Engineer: A glutamate projects from a helix beside a hydrophobic patch on our target, the actinomycete thioredoxin TrxB1_1. The binder is an antibody Fv, numbered sequentially along each chain.

Target: MPTVSLNHDTFESTVTDNSLVLVDFWASYCRPCHAFAPTYERSAQTHPDVVHAKVDTQTEPALAAAAGVRSIPTVMAFRDGVLVITSPVPCPRPSSKT

Starting Fv: VH: EVQLVESGGGLVKPGGSLKLSCTASGFIINEHRMSWVRQTPEKRLEWVAFIKRGDSKKYYPDTVKGRFTISRDNAENTLYLQMSSLKSEDTAIYYCARVLVLGGFYWGLGTTLTVSS VL: DIQMTQSPSSLSASLGGRVTITCKASQDIIKNAAWYQHKPGKGPRLLIHYSNILQPGIPSRFSGSGSGRDYSFSISNLEPEDVATYYCLQQLRGASFGAGTKLELK

Structure prediction before any mutation:
Amino acid sequence: MPTVSLNHDTFESTVTDNSLVLVDFWASYCRPCHAFAPTYERSAQTHPDVVHAKVDTQTEPALAAAAGVRSIPTVMAFRDGVLVITSPVPCPRPSSKT
Amino acid sequence: EVQLVESGGGLVKPGGSLKLSCTASGFIINEHRMSWVRQTPEKRLEWVAFIKRGDSKKYYPDTVKGRFTISRDNAENTLYLQMSSLKSEDTAIYYCARVLVLGGFYWGLGTTLTVSS
Amino acid sequence: DIQMTQSPSSLSASLGGRVTITCKASQDIIKNAAWYQHKPGKGPRLLIHYSNILQPGIPSRFSGSGSGRDYSFSISNLEPEDVATYYCLQQLRGASFGAGTKLELK
């Protein structure tokens, strides 16, 4: 399943109409967000029963503020419209993962 | 601006019925989760009905299940609470509420129901 | 149903002071705690959701914290406009409110 971008008009309907929704809060200037994106896209393909959404914090600053986002990338999990997990994605450290 | 205005409260005898209304402005009521919450004379707040977007699923606590029905009229942008078999413990101020994903409830002004002989 | 036990039932405090109100949930509510201010003749006003997220437009002297079953709410630098009844609310399963705390100024 492809990831879906959300804005202030589509956020509530997406989160409330689906039983399990992940939301990745990101921005285009954010290098860790781009490093995380392939992992998030793979998760969307692996778990089609879970909606994988994204919110661009630059175009949706009020939505990010309402969600309490203090760092990006941050992933939030909603179950039946209720926020149950907030997880800042740790900045990847340089590693031997080559 | 979001506003919710309740109406239809009054004095009803035990065993009676009453229908409360809540007119919404500033948003489309069918696009949001909606609820009725009441404040008892003891100032306690109690949830009494909940409806998902688009009139899909409705939920009630055991204290009112089978007696209360939440519904809405999308053409009038209005939420309803149909109450039957009313008891004295149903005496309360009834608030219509928009249930937010991020931020709890936006509340109306309230309408008072008194159940007394 | 999830019960919310709120204490104290009333508080009396001086202008400029600080108060703390607590709520204990009967089970883990995964930070799904909100705090409301209610004044007579008005609808309740949301101050804080998800344990510690301050609503836009609410002064920073209001704060919340907690996780699991234990949650608290504080007001610092008390002002006359803070005289109200305060309620906690869980929204993990349905909605359950604390009994309320009436705040008065000395």

Analyst: That glutamate is E12, and the patch includes F11, V15 and F78, next to a strand carrying V82, L83 and V84. Binder residues carry VH or VL, and the rest are the target's. Every structure and outcome here is computed, not measured.

Engineer: What about VH R33H with VL I30F/H49M/Y50A? The originals contact T16, V84, the A66 backbone and L83, respectively.

Analyst: A large predicted loss, with no reliable pose. Four contacts are altered at once, so none can be singled out.

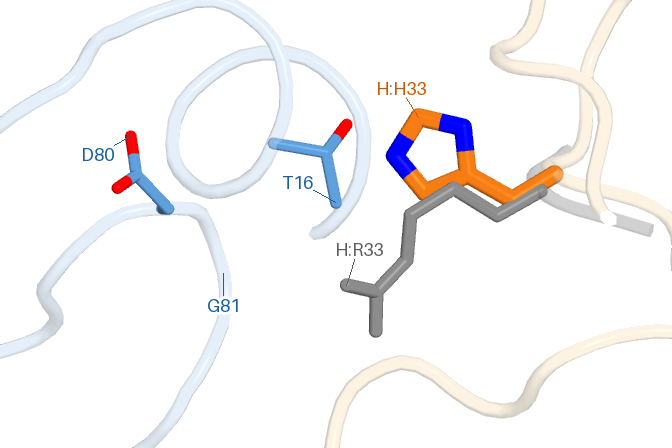
VH R33H, overlaid on the earlier pose near T16, D80 and G81, with old side chains gray, new ones orange and the target blue. The close-ups each come from a single predicted structure, whose polar contacts are dashed; the text follows the consensus of the predictions, so the two can differ.

Engineer: And VH R53K with VL I30Y/Y50R/I53V? VH R53 lies against S13 and salt-bridges D17, while the VL residues meet V84, L83 and G68.

Analyst: A far poorer predicted binder, with no dependable placement. Lysine keeps the charge but has less reach, and arginine may suit the nonpolar L83 poorly.

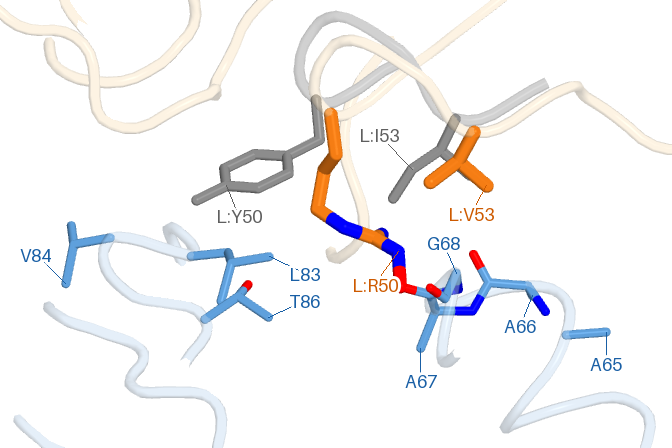
VL Y50R/I53V near G68, L83 and V84.

Engineer: Take VL I30F/Y50D, replacing the residues against V84 and L83.

Analyst: The predicted loss is large, and the pose uncertain. Desolvating a carboxylate beside L83 could be costly, though the bulkier phenylalanine may contribute.

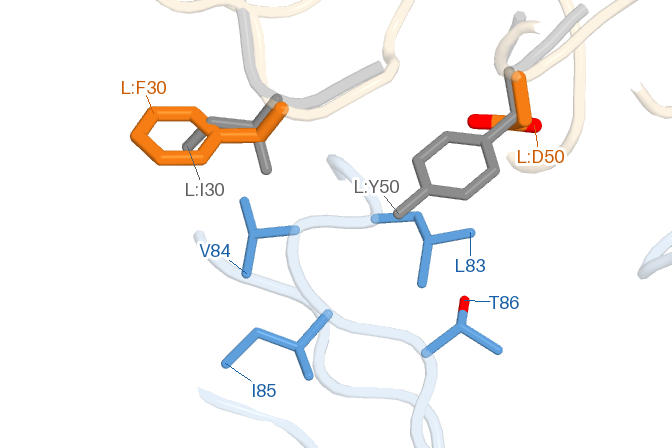
VL Y50D/I30F beside L83 and V84.

Engineer: How about VH V101T with VL Q91F? The valine nestles among F11, E12, V15 and F78, and the glutamine grazes V82.

Analyst: That is a poorer predicted binder. Threonine hydrogen-bonds to E12 and keeps F78 but gives up F11 and V15, while phenylalanine finds no lasting contact. Polar bonds may not repay the lost hydrophobic packing.

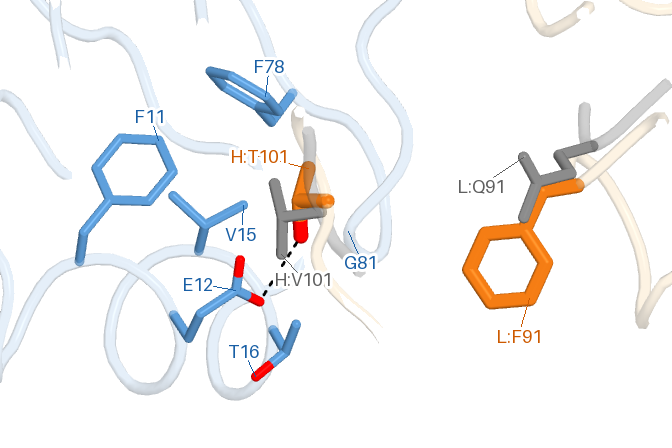
VH V101T and VL Q91F, with F11, E12, V15 and F78.

Engineer: Now VH L100E with VL L92Y. The first leucine only brushes E12, the second V82 and V84.

Analyst: A predicted gain, making this the incumbent. Tyrosine settles against V82, and VL H49 adds packing with A66. The glutamate hardly meets E12, so the ring's extra reach is the likelier explanation, though it isn't isolated.

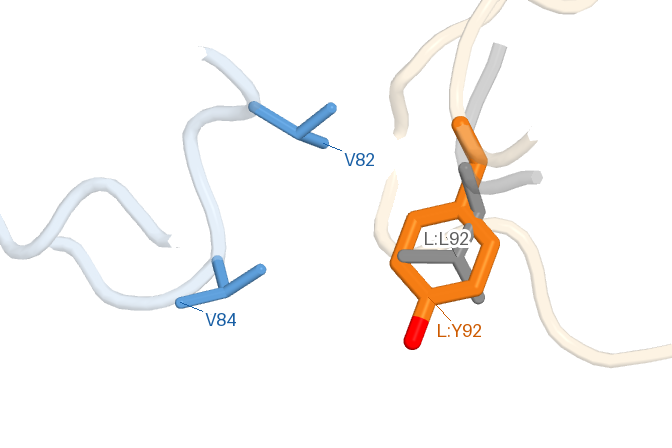
VL L92Y beside V82 and V84.

Engineer: What of VH L102Y with VL N32Q/H49S/N52E? VH L102 sits against F11, A66, A67 and F78. VL N32 and H49 hydrogen-bond to the L83 and A66 backbones, and VL N52 skims R70.

Analyst: It gives a large predicted loss and no trustworthy pose. Tyrosine may crowd the leucine's hollow, and changing side-chain lengths could break both backbone bonds.

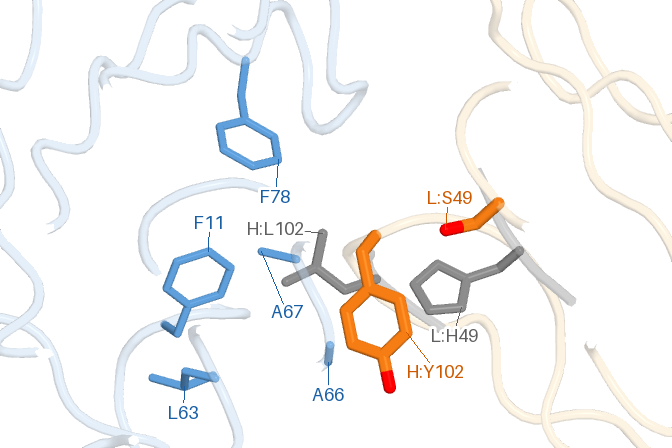
VH L102Y and VL H49S around F11, A66, A67 and F78.

Engineer: Consider VH V99L/E100Y with VL I30P/Y50K. Both VH residues graze E12, and the VL pair covers V84 and L83.

Analyst: A predicted loss. The VH contacts stay faint and lysine still leans on L83, probably through its methylenes. Proline only skims L83 and V84, so thinner packing there may be responsible.

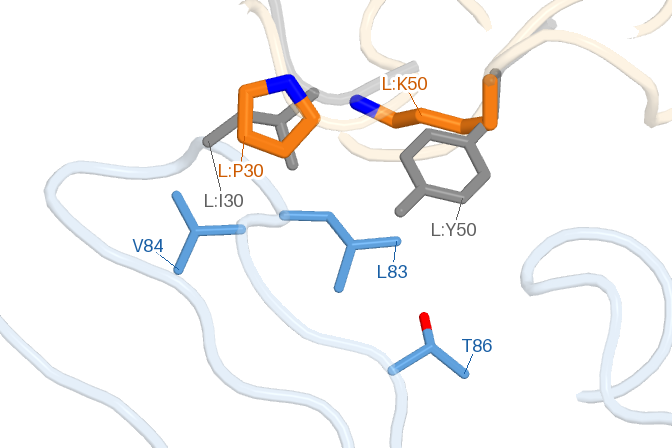
VL I30P/Y50K next to L83 and V84.

Engineer: And VH R53F/E100R/L102K with VL N52G? These hold the D17 salt bridge, a faint E12 contact, the hollow by F11 and a faint R70 contact.

Analyst: This is a much poorer predicted binder, lacking a credible pose. Phenylalanine cannot form the salt bridge, and lysine would put charge among nonpolar residues. Either could outweigh any attraction between arginine and E12.

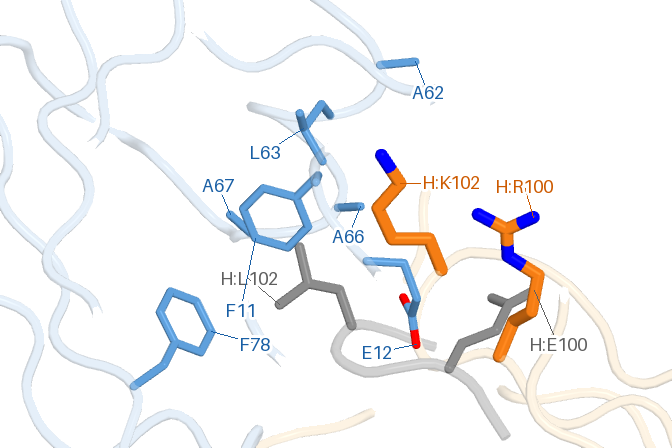
VH L102K/E100R, overlaid on the earlier pose near F11, E12 and F78.

Engineer: What happens with VH E31S/V99L/F105H and VL Y50L? VH E31 and F105 have no persistent contacts, VH V99 brushes E12, and VL Y50 rests on L83.

Analyst: A better predicted binder, and the new incumbent. VL L50 keeps L83, and VH V101 trades F11 for G81. VH E100 now presses against E12 despite their like charges. Removing VH E31 might ease repulsion from this acidic helix, but the contacts don't settle the cause.

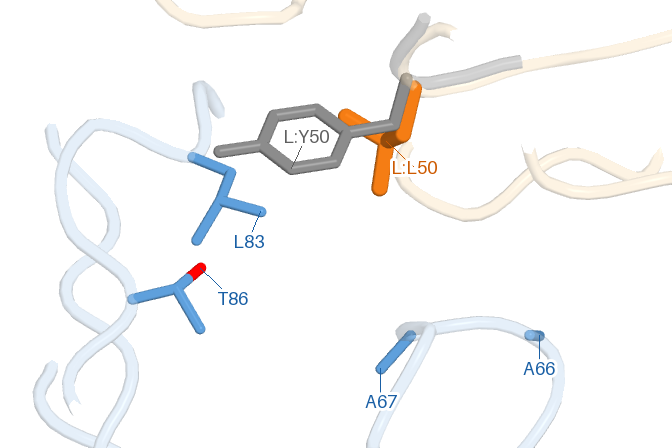
VL Y50L near A66, A67 and L83.

Engineer: Next is VH R53Q/E100L/L102Y with VL L50S, at the residues meeting D17, E12, the hollow by F11 and L83.

Analyst: The predicted loss is large, with no convincing pose. Any relief of repulsion at E12 is probably swamped by losing the salt bridge, crowding the hollow or uncovering L83.

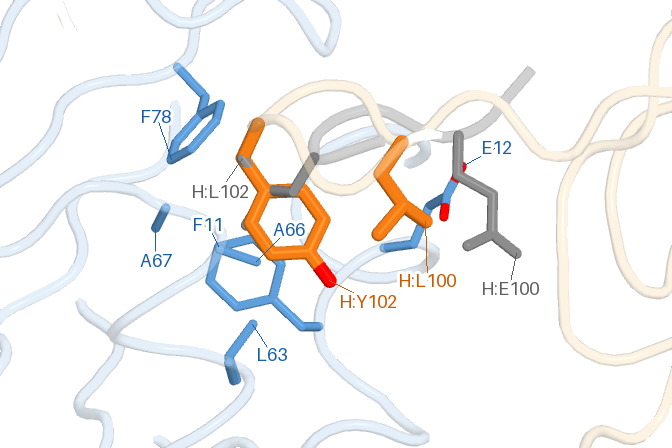
VH L102Y/E100L around F11, E12 and F78.

Engineer: How about VH L99W/V101A with VL N32P/Y92S? VH L99 grazes E12. VH V101 bonds to E12 through backbone and contacts V15, F78 and G81. VL N32 bonds to the L83 backbone, and VL Y92 covers V82.

Analyst: A far poorer predicted binder, whose pose is unresolved. Alanine and serine offer less packing surface, and proline lacks asparagine's amide, so several supports plausibly vanish together.

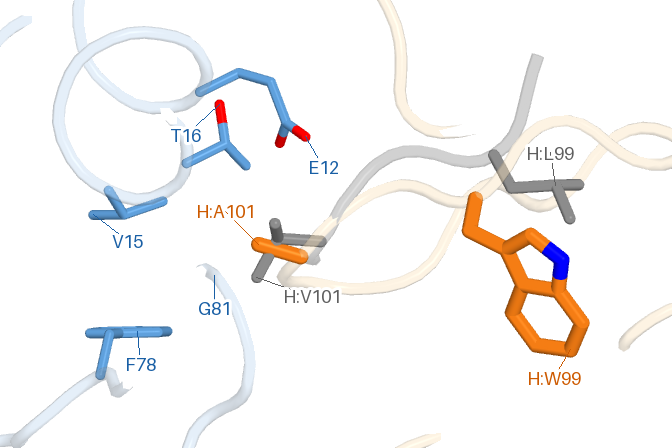
VH V101A/L99W near E12, V15 and F78.

Engineer: Take VH H32G with VL I30L/N52G/Q55I. VL I30 meets V84. The others have no stable contact in the incumbent, although VH H32 began bonded to E12.

Analyst: A predicted gain, so all four are carried forward. Leucine keeps V84, and VH G32 just brushes E12. Yet a VH R33 salt bridge to E12 disappears, as does packing of VH V101 with E12 and VL H49 with A66. The contacts don't explain this gain.

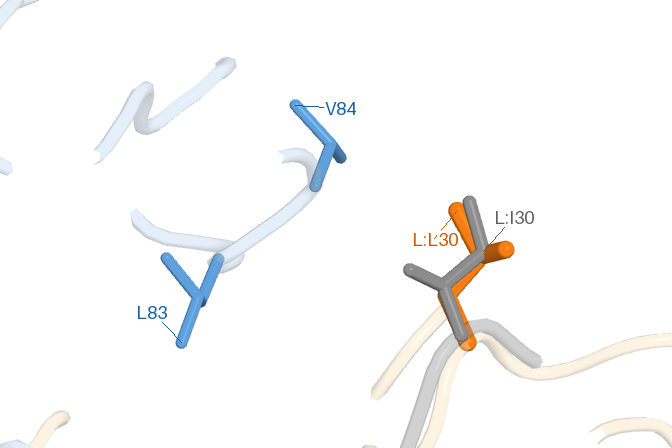
VL I30L beside L83 and V84.

Engineer: And VH S31D/R53W with VL L30F/Q91D? VH S31 skims E12 and S13, VH R53 pairs with D17, VL L30 meets V84, and VL Q91 grazes V82.

Analyst: A large predicted loss. Tryptophan still lies against S13 and D17 but forms no salt bridge, and phenylalanine loses V84. Both aspartates make only faint contacts. The missing charge pair and strand packing are the likely costs.

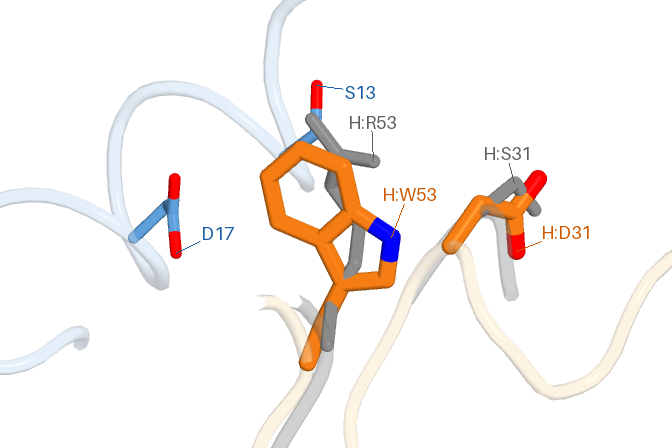
VH R53W/S31D by S13 and D17.

Engineer: What about VH S31D with VL L50Y/I55Q/Q91L? VH S31 brushes E12 and S13, VL L50 rests on L83, VL I55 has no regular partner, and VL Q91 skims V82.

Analyst: It is a poorer predicted binder, although tyrosine keeps L83 and packing returns at E12 and A66. Aspartate near the acidic helix, or undoing two earlier mutations, might matter, but the contacts give no clear answer.

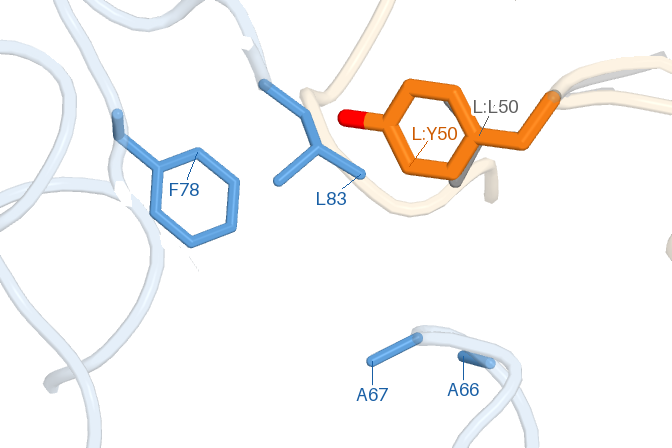
VL L50Y near A66, A67 and L83.

Engineer: Now VH S31T/R33K. The serine grazes E12 and S13, and the arginine lies against T16.

Analyst: Predicted binding is essentially unchanged, and the incumbent stays. Threonine makes the same faint contacts, while lysine lets go of T16, suggesting that contact contributes little.

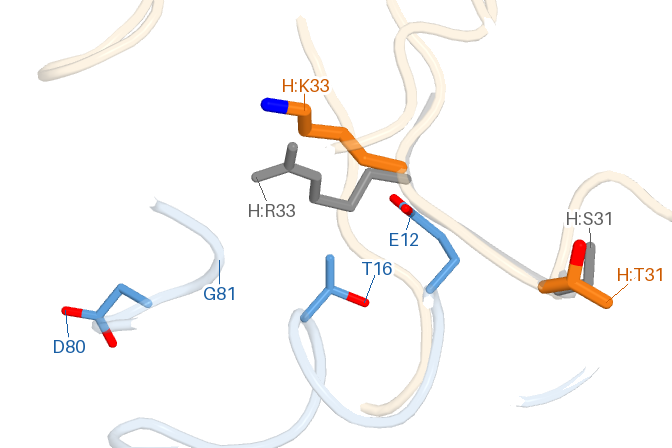
VH R33K/S31T near E12 and T16.

Engineer: And VH S31K with VL L30W, replacing that serine by E12 and S13 and the leucine on V84?

Analyst: A predicted loss. Lysine only brushes S13, and tryptophan loses V84, as phenylalanine did. A large ring seems to fit poorly there, though lysine may share the cost.

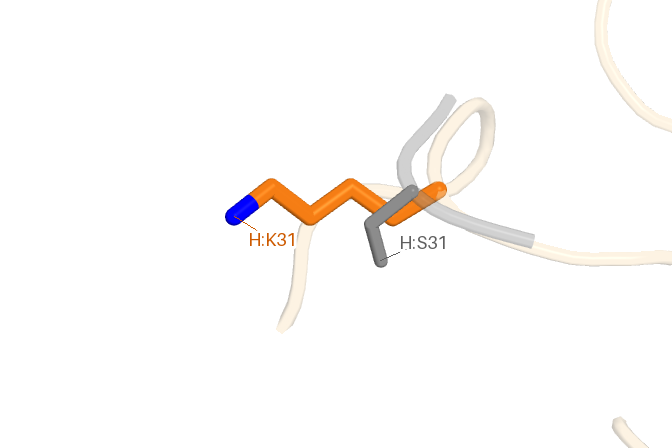
Close-up of VH S31K, with no target residue near enough to draw.

Engineer: Consider VH L99P/V101I with VL I53V/Q91D. VH L99 skims E12, VH V101 bonds to it and contacts V15, F78 and G81, VL I53 meets G68, and VL Q91 grazes V82.

Analyst: A large predicted loss. Isoleucine keeps the backbone bond but loses that packing. VH L102 leaves A67 and, with VH G103, gains backbone bonds to E12, while VL V53 adds A66. Proline or the extra methyl may reshape CDR-H3, pulling it from the hydrophobic patch.

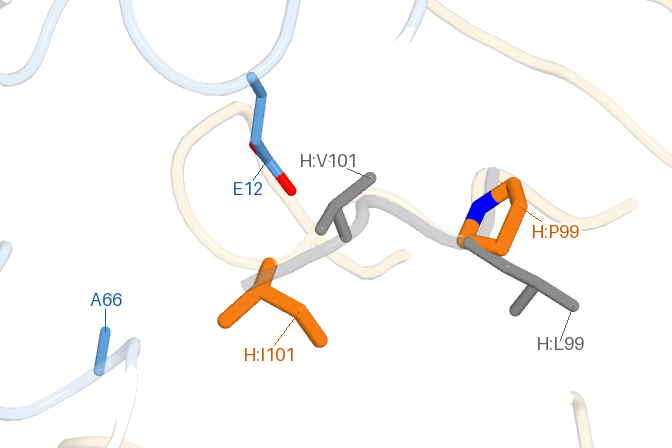
VH V101I/L99P near E12 and A66, with the old binder overlaid on the new pose.

Engineer: Which design comes out best overall?

Analyst: The incumbent, carrying VH E31S/H32G/V99L/L100E/F105H and VL I30L/Y50L/N52G/Q55I/L92Y. It is a far better predicted binder than the start, with a confidently modelled interface.

Its sequence: VH: EVQLVESGGGLVKPGGSLKLSCTASGFIINSGRMSWVRQTPEKRLEWVAFIKRGDSKKYYPDTVKGRFTISRDNAENTLYLQMSSLKSEDTAIYYCARLEVLGGHYWGLGTTLTVSS VL: DIQMTQSPSSLSASLGGRVTITCKASQDILKNAAWYQHKPGKGPRLLIHLSGILIPGIPSRFSGSGSGRDYSFSISNLEPEDVATYYCLQQYRGASFGAGTKLELK

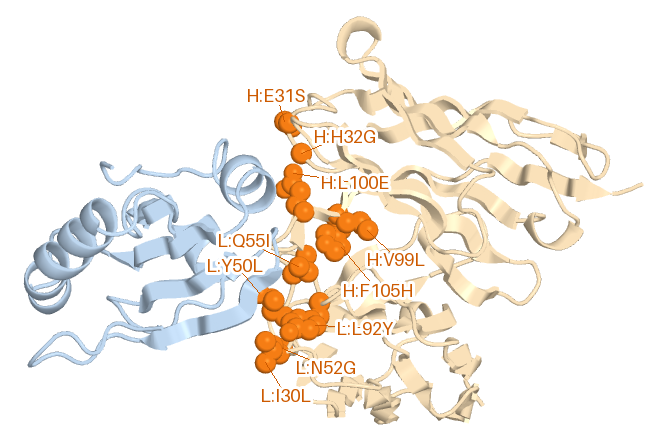
The final complex, with the target pale blue, the binder pale orange and side chains that differ from the start as orange spheres.

Engineer: So what does this target want from a binder?

Analyst: The predictions favor a compact, nonpolar CDR-H3 tip: VH V101 against V15, F78 and G81, with its backbone bond to E12, and VH L102 against F11, L63, A66 and A67. They favor arginine at VH 53 for the D17 salt bridge. Along the strand, they favor leucines at VL 30 and 50 against V84 and L83, and tyrosine at VL 92 over V82. VL N32 and H49 supply short polar side chains that bond to target backbone, and VL I53 covers G68.

VH R33 appears replaceable by lysine, and VH E100 is tolerated beside E12 without being shown to help. The predictions argue against rings at VL 30, bulk or charge at VH 102, replacing VH V101 and giving up the D17 salt bridge. Because mutations always come in groups, each of these preferences is an inference.